The target is a cullin neddylation domain-containing protein from Peronosporaceae.

Target sequence: MLTNCSPKVVKVATREVEEDRKMALQASIVRVLKTRRDILEPQLMIEVAEMLVSQFVPTATAIKQNVEILIQKEYLRRHESDPTRFLYAA

Starting antibody Fv, with heavy chain (HC) and light chain (LC) each numbered sequentially: VH: EVQLVESGGGLVQPGRSLRLSCTTSGFTSRFQQLSWFRQAPGKGLEWVGFILILIEDGTAEYAAFVKGRFTISRDDSRSIAYLQMTSLKPEDTAVYYCSRSKGGRSYFYYWGQGTLVTVSS VL: DILMTQTPLSLSVTPGQPASISCKSSQSLVDGGGYIYLYWYLQKPGQSPQLLIYELSNRASGVPERFSGSGSGTDFTLKIRRVEAEDVGVYYCMQNYRYPPTFGQGTKVEIK

In silico complex, binder last:
Amino acid sequence: MLTNCSPKVVKVATREVEEDRKMALQASIVRVLKTRRDILEPQLMIEVAEMLVSQFVPTATAIKQNVEILIQKEYLRRHESDPTRFLYAA
Amino acid sequence: EVQLVESGGGLVQPGRSLRLSCTTSGFTSRFQQLSWFRQAPGKGLEWVGFILILIEDGTAEYAAFVKGRFTISRDDSRSIAYLQMTSLKPEDTAVYYCSRSKGGRSYFYYWGQGTLVTVSS
Amino acid sequence: DILMTQTPLSLSVTPGQPASISCKSSQSLVDGGGYIYLYWYLQKPGQSPQLLIYELSNRASGVPERFSGSGSGTDFTLKIRRVEAEDVGVYYCMQNYRYPPTFGQGTKVEIK
Repeated sequence: MLTNCSPKVVKVATREVEEDRKMALQASIVRVLKTRRDILEPQLMIEVAEMLVSQFVPTATAIKQNVEILIQKEYLRRHESDPTRFLYAA
Repeated sequence: EVQLVESGGGLVQPGRSLRLSCTTSGFTSRFQQLSWFRQAPGKGLEWVGFILILIEDGTAEYAAFVKGRFTISRDDSRSIAYLQMTSLKPEDTAVYYCSRSKGGRSYFYYWGQGTLVTVSS
Repeated sequence: DILMTQTPLSLSVTPGQPASISCKSSQSLVDGGGYIYLYWYLQKPGQSPQLLIYELSNRASGVPERFSGSGSGTDFTLKIRRVEAEDVGVYYCMQNYRYPPTFGQGTKVEIK
């Protein structure tokens, strides 16, 4: 039987869940882009949500934040003339 | 079976407001864009905007002509999307359709029957 | 916005004869993966639009084999090998490569 965790243990567990979700989001985004090669942002959100629904339901904000991280890491880039379209940057 | 049904159309005076509903059923995909289109009498099809279904904090996007006059919203528990139209103009007279994709890239596969909005003095 | 231009705007066809509708886009509809975001719809009299062709050349479920789509880059064609009475209505090309999705003006097909 699990007891209530102390504030310190809850904080560590919460951080570990957030890191797991961040990793799952980034992996899903990359997988979609590898398959599609480019995609409009709303469709990317739909496909990422479909891939993750058995684990958690992502927010639009979380997807956008992780897209920005992946752009910084050069896995993705924005289309030059349409910033709502993302390209895979192998 | 997949269905979309629009309702709430009618005759309204310029400057007034009207709310359209799109009731959906029979969809197996949980996440989708729900889009609104319109078609003025004797004219072609024009995209109005979309909303993302079932994604928390999902946003709506609008065509430029909307200029803040229309708002798309949803009630996921009832499977209804709304088009709230304000400051209506005669040029907003049209049949309004809601539409969803079937999956893959079969965009705008399912359409409702449409609901007529007439904006006239 | 991507402009979609259809020709002709009206077409009268003898039953059993072929029909061809042209659609041109103001910019390329091809993505980095080679997919082409060009769609054809038919709106029969008094009905909602129905999807005929998705991604340039794929027939939607239940669409007869007499319909085919083709093209490249910015020039697209819908062909009806042998027009039937049930094919009357207005045909639209549409792009969903970038927002907003946009339609051609429509081509009205009639039987003469």

All structures and binding outcomes here were predicted from models of the complex, and none was measured.

## Step 1: HC positions 33 and 55

HC Gln33 to Trp in CDR-H1, with HC Ile55 to Arg in CDR-H2, scored about level with the starting design, which was kept. Trp33 lay against target Ile46, as Gln had. Ile55 had rested on target Met45, Ala49 and Ala60, whereas Arg reached Val57 and Thr59 and hydrogen-bonded to the Val57 backbone. HC Leu54 gained contact with target Ala60, while HC Phe31 and Glu56 lost backbone hydrogen bonds. Gains and losses may have cancelled, but the two mutations could not be judged separately.

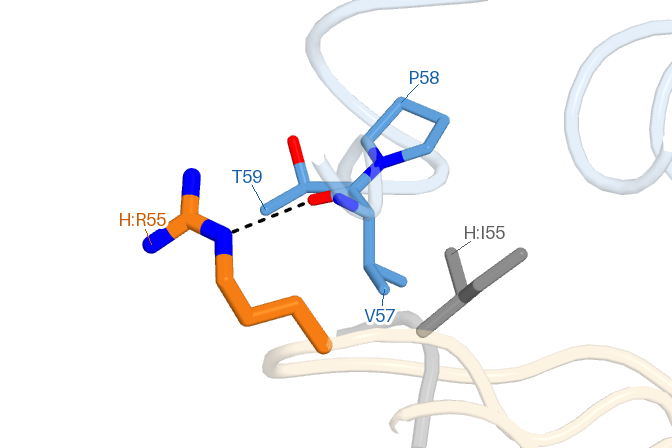
HC Ile55 to Arg near target Val57, Pro58 and Thr59, with the old binder laid onto the new pose, the old side chain gray, the new one orange and target residues blue. Throughout, dashed lines are the polar contacts of just the one model drawn; the text goes by what most predictions agree on, which may be fewer bonds.

## Step 2: LC position 32

LC Gly32 to Ala, in CDR-L1, scored far above the starting design and was carried forward. Gly had offered only a backbone hydrogen bond to target Asp38, which lies in a strand. Ala kept that bond and added packing against the same residue. Its methyl group probably filled a small gap, and may also have steadied the loop, since alanine allows fewer backbone conformations than glycine.

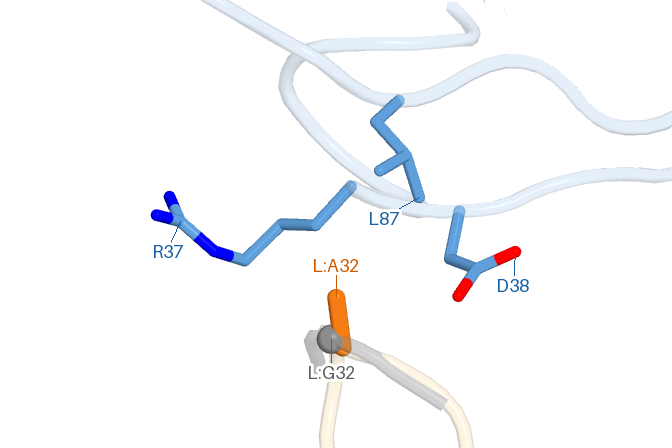
LC Gly32 to Ala, with target Arg37, Asp38 and Leu87.

## Step 3: LC position 99

With LC Tyr99 to Asp, in CDR-L3, the variant scored far below the best design so far. The tyrosine ring had covered target Leu40 and Pro42, while Asp only grazed Leu40. A short, charged side chain is a poor partner for these nonpolar residues, which probably outweighed a new contact between LC Ala32 and target Arg37.

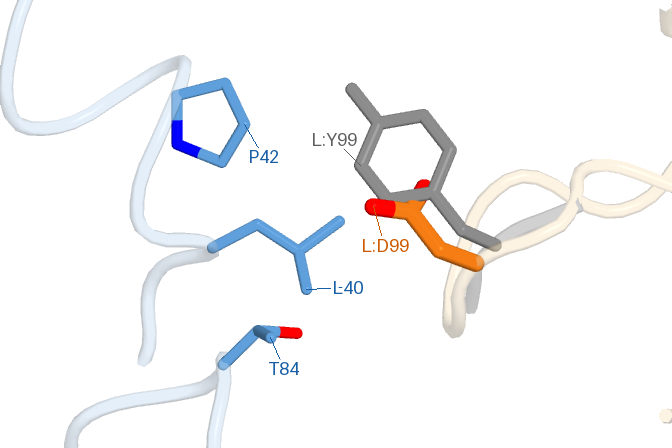
LC Tyr99 to Asp, with target Leu40, Pro42 and Thr84.

## Step 4: HC position 52

HC Leu52 to Met, in CDR-H2, scored well below the best design so far. Both side chains lay against Pro42, Met45 and Ile46 on a target helix. Elsewhere some packing was gained, and HC Tyr107 lost its hydrogen bond to target Gln43. These contacts did not clearly explain so large a drop, though branched leucine may fit the patch better than flexible methionine.

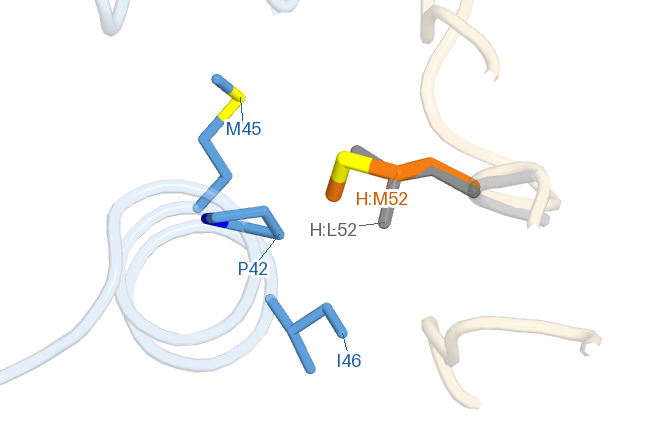
HC Leu52 to Met, with target Pro42, Met45 and Ile46.

## Step 5: HC position 56

Mutating HC Glu56 to His, in CDR-H2, left the design scoring far below the best so far. Glu had leaned on target Thr59 and made a backbone-to-backbone hydrogen bond with Ala60. The variant could not be placed reliably on the target, so the cause remained unclear; histidine could in principle have made the same backbone bond.

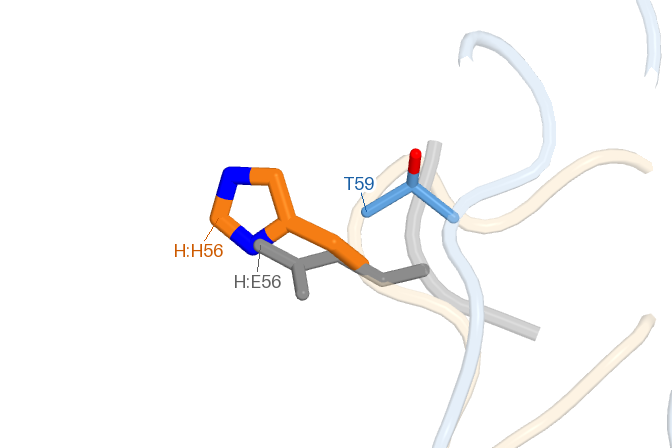
HC Glu56 to His, with target Thr59.

## Step 6: HC position 58

HC Gly58 to Lys, also in CDR-H2, scored below the best design so far by a wide margin. Gly had only brushed target Ala60, and Lys found no stable partner. The bond from HC Tyr107 to target Gln43 also disappeared. With so little direct contact to lose, glycine may have mattered because it let the loop bend in a way other residues resist.

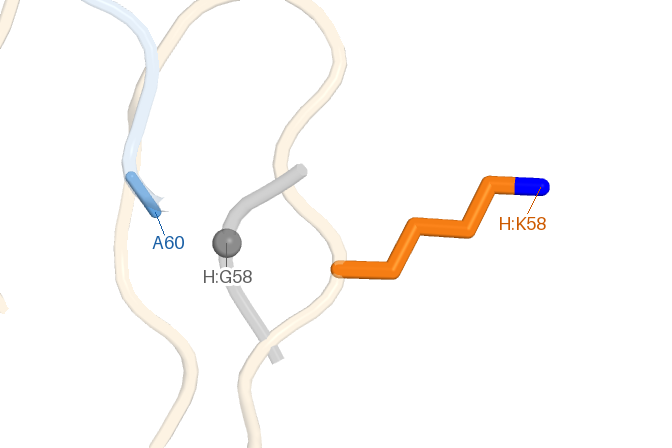
HC Gly58 to Lys, with target Ala60.

## Step 7: HC position 52

The HC Leu52 to Ala variant scored far below the best design so far. Its binding mode was too uncertain to give new contacts. Alanine is nonpolar, but it was probably too short to replace leucine's cover of target Pro42, Met45 and Ile46.

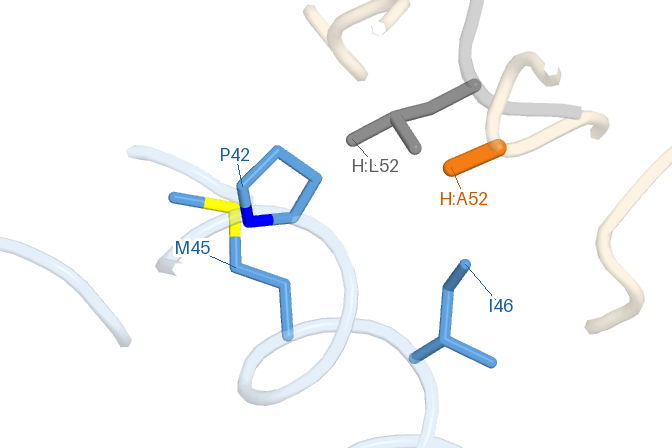
HC Leu52 to Ala, with target Pro42, Met45 and Ile46.

## Step 8: HC position 55

After HC Ile55 to Lys, the design scored well below the best so far. The binder shifted, and Lys traded isoleucine's contacts with target Met45, Ala49 and Ala60 for packing on Val57 and a backbone hydrogen bond with Pro58. Its positive charge also came near target Arg21, and HC Glu56 lost its hold on Thr59 and Ala60. Lost nonpolar packing and repulsion may both have contributed. Charge alone was not a full explanation, since Arg had been tolerated here in step 1, albeit alongside another mutation.

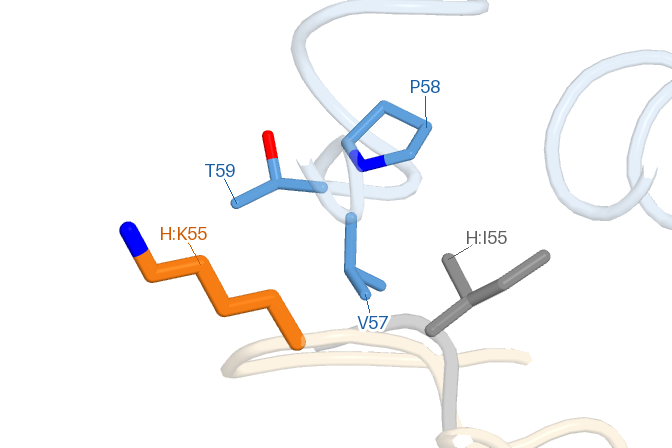
HC Ile55 to Lys near target Val57, Pro58 and Thr59, with the old binder laid onto the new pose.

## Step 9: HC position 55

HC Ile55 to Val scored far below the best design so far. Valine, just one carbon smaller, touched target Val57 in place of Met45, Ala49 and Ala60, and the backbone bond between HC Glu56 and target Ala60 was lost. Nonpolar character was apparently not enough without the reach to fill this site.

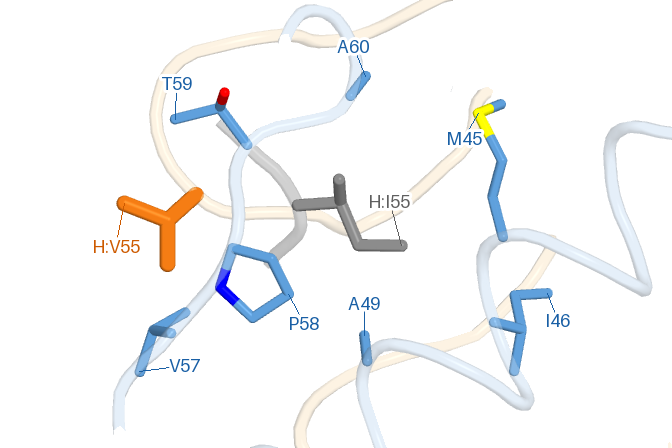
HC Ile55 to Val, with target Met45, Ile46, Ala49, Val57, Pro58, Thr59 and Ala60.

## Step 10: HC position 31 and LC position 97

Together, HC Phe31 to Leu in CDR-H1 and LC Tyr97 to Arg in CDR-L3 scored far below the best design so far. Phe had spanned target Ala49, Glu50, Val53 and Val57. Tyr had lain against target Arg85 and bonded to it through its own backbone. No dependable model of the new complex emerged. Leu offered less surface, and Arg could have repelled Arg85, but neither effect was isolated.

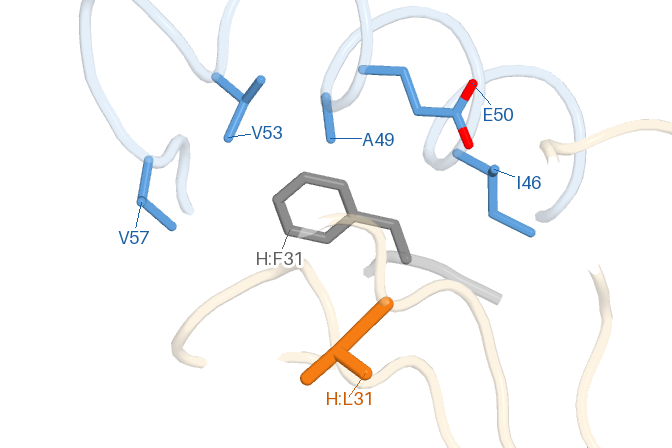
HC Phe31 to Leu, with target Ile46, Ala49, Glu50, Val53 and Val57.

## Step 11: HC position 58

HC Gly58 to Arg gave a design that scored well below the best so far. Where Gly had skimmed target Ala60, Arg made no lasting contact. Although some packing was gained elsewhere, HC Ile55 lost target Ala49 and HC Glu56 lost its backbone bond to Ala60. These changes in neighboring residues fitted the idea that Gly58 helped shape the loop.

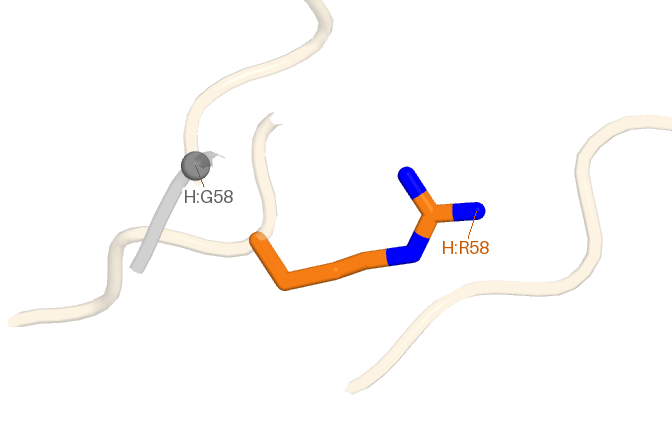
HC Gly58 to Arg, with the old binder laid onto the new pose and no target residue near enough to draw.

## Step 12: LC position 97

With LC Tyr97 to Asp, the design scored far below the best so far. Asp formed a salt bridge with target Arg85, replacing tyrosine's packing and backbone hydrogen bond. Next door, LC Arg98 lost its bond to the target Ser81 backbone and came close to the like-charged Arg85. HC Tyr107 also lost target Gln43. An opposite charge apparently could not make up for the ring and the surrounding bonds.

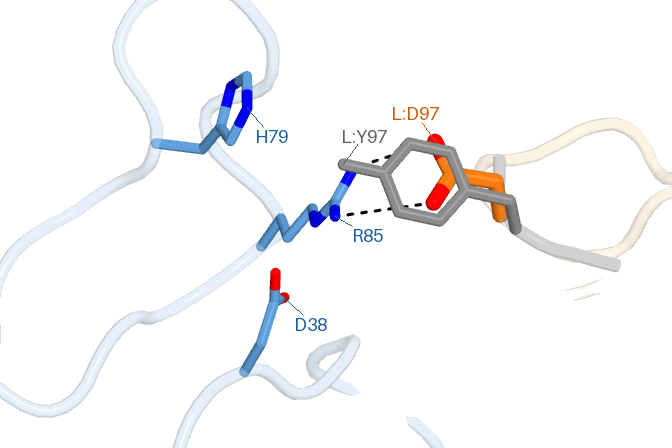
LC Tyr97 to Asp, with target Asp38, His79 and Arg85.

## Step 13: HC position 58 and LC position 98

HC Gly58 to Val, combined with LC Arg98 to Pro in CDR-L3, scored far below the best design so far. Gly58 had scarcely met target Ala60, while Arg98 had hydrogen-bonded to the backbone of target Ser81. The variant's placement was uncertain. Both mutations restrict the backbone, and proline cannot donate a hydrogen bond, so either could have been responsible.

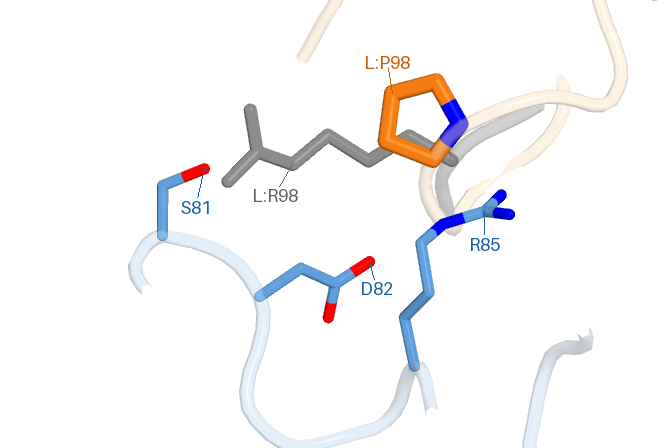
LC Arg98 to Pro near target Ser81, Asp82 and Arg85, with the variant laid onto the earlier design's pose.

## Step 14: HC position 31

HC Phe31 to Arg scored below the best design so far, and by a large amount. Arg still lay along target Ala49, Glu50 and Val53, and it added a salt bridge and a backbone hydrogen bond to Glu50. However, it no longer reached Val57. This largely nonpolar surface seemed to suit the phenyl ring better than a flexible charged chain, even one paired with an acid.

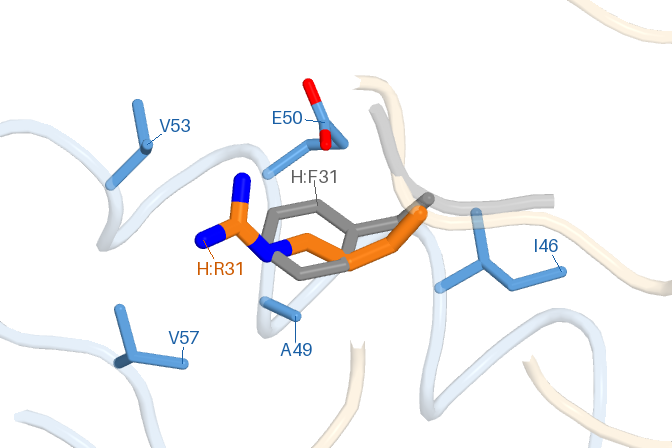
HC Phe31 to Arg, with target Ile46, Ala49, Glu50, Val53 and Val57.

## Step 15: HC position 52

Changing HC Leu52 to Pro produced a variant that scored far below the best design so far. Modeling did not settle on a trustworthy complex. Proline probably lacked leucine's reach toward target Pro42, Met45 and Ile46, and may have distorted CDR-H2. Taken with Met and Ala, it suggested a need for leucine's particular shape.

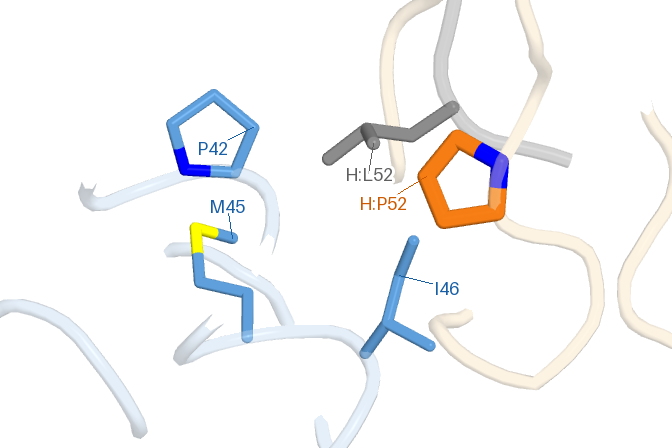
HC Leu52 to Pro, with target Pro42, Met45 and Ile46.

## Step 16: LC positions 31 and 97

LC Asp31 to Lys in CDR-L1, with LC Tyr97 to Glu, scored well below the best design so far. Asp31 had touched target Asp38 despite their like charges, and Tyr97 had rested on target Arg85. On paper both new residues complemented the target's charges, yet no reliable binding arrangement was found. Losing the ring could have been enough, as step 12 suggested, so the effect of Lys31 remained unknown.

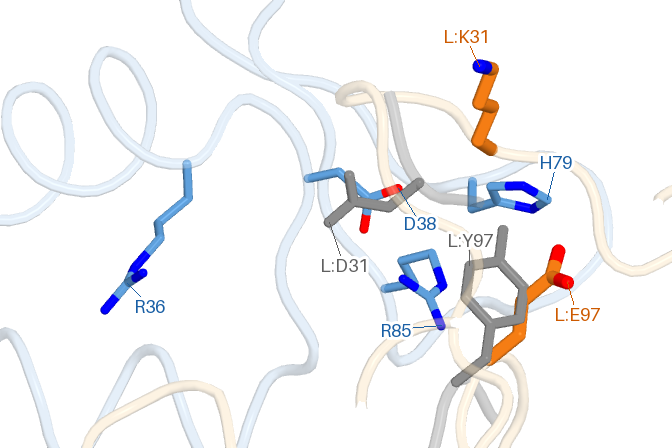
LC Tyr97 to Glu and LC Asp31 to Lys, with target Arg36, Asp38, His79 and Arg85.

## Step 17: HC position 31

The HC Phe31 to Trp variant scored far below the best design so far. Its position on the target was too doubtful for contacts to be read. Tryptophan is aromatic too, but its larger ring system may not have fitted where Phe met target Ala49, Glu50, Val53 and Val57.

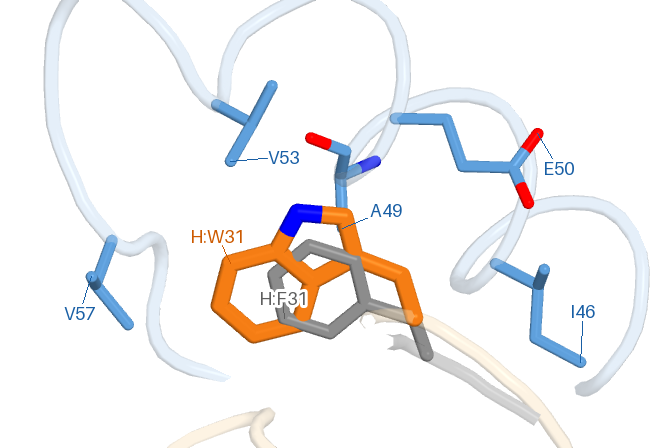
HC Phe31 to Trp, with target Ile46, Ala49, Glu50, Val53 and Val57.

## Step 18: HC positions 33 and 54

HC Gln33 to Met, with HC Leu54 to Gly in CDR-H2, scored above the best design so far, and both mutations were kept. Met lay against target Pro42, as Gln had by this stage, and Gly54, like Leu, hardly reached target Val57. HC Asp57 gained packing on target Ala60, and HC Arg105 on target Arg36. HC Glu56 lost Thr59 and its backbone bond to Ala60, so that bond was evidently dispensable, and LC Tyr99 lost Pro42. Met may suit the nonpolar proline better, and Gly may have relaxed the loop, but neither could be credited alone.

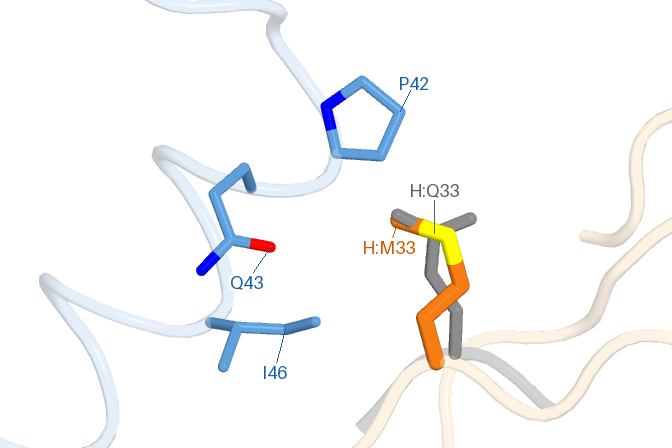
HC Gln33 to Met, with target Pro42, Gln43 and Ile46.

## What the predictions favored

The best design overall carried LC Gly32 to Ala, HC Gln33 to Met and HC Leu54 to Gly. It scored far above the starting design, and its interface was modeled with confidence.

Final sequence: VH: EVQLVESGGGLVQPGRSLRLSCTTSGFTSRFQMLSWFRQAPGKGLEWVGFILIGIEDGTAEYAAFVKGRFTISRDDSRSIAYLQMTSLKPEDTAVYYCSRSKGGRSYFYYWGQGTLVTVSS VL: DILMTQTPLSLSVTPGQPASISCKSSQSLVDAGGYIYLYWYLQKPGQSPQLLIYELSNRASGVPERFSGSGSGTDFTLKIRRVEAEDVGVYYCMQNYRYPPTFGQGTKVEIK

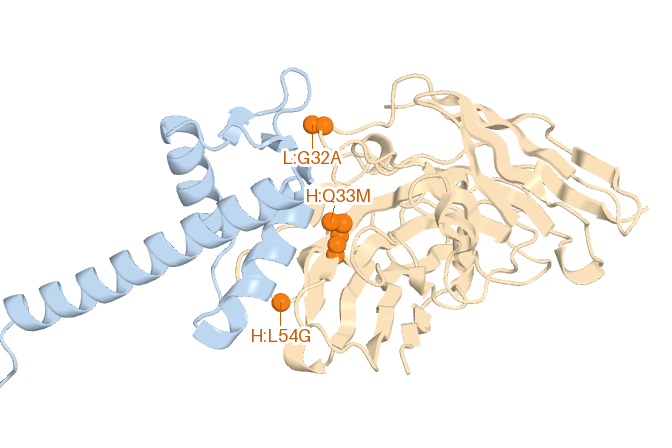
The whole final complex, with the target pale blue, the binder pale orange and the side chains that differ from the start as orange spheres.

The predictions favored closely fitted nonpolar side chains along the target surface from Pro42 to Ala60. HC Phe31 covered Ala49, Glu50, Val53 and Val57, HC Leu52 covered Met45 and Ile46, and HC Ile55 reached Met45, Ala49, Thr59 and Ala60. HC Met33 and Phe50 met Pro42. At the edges, HC Ser29 hydrogen-bonded to target Glu50, and HC Asp57 to Ala60 and Thr61, though neither was varied. Glycine was preferred at HC 58, and Glu over His at HC 56.

On the light chain, the predictions favored a small Ala at position 32 against target Asp38, and tyrosines at 97 and 99 against Arg85 and Leu40. They disfavored trading aromatic rings for charges, even when a salt bridge formed, and adding a side chain at HC 58. Even conservative swaps at HC 31, 52 and 55 fared poorly, so this target appeared to want the right size and shape as much as nonpolar chemistry.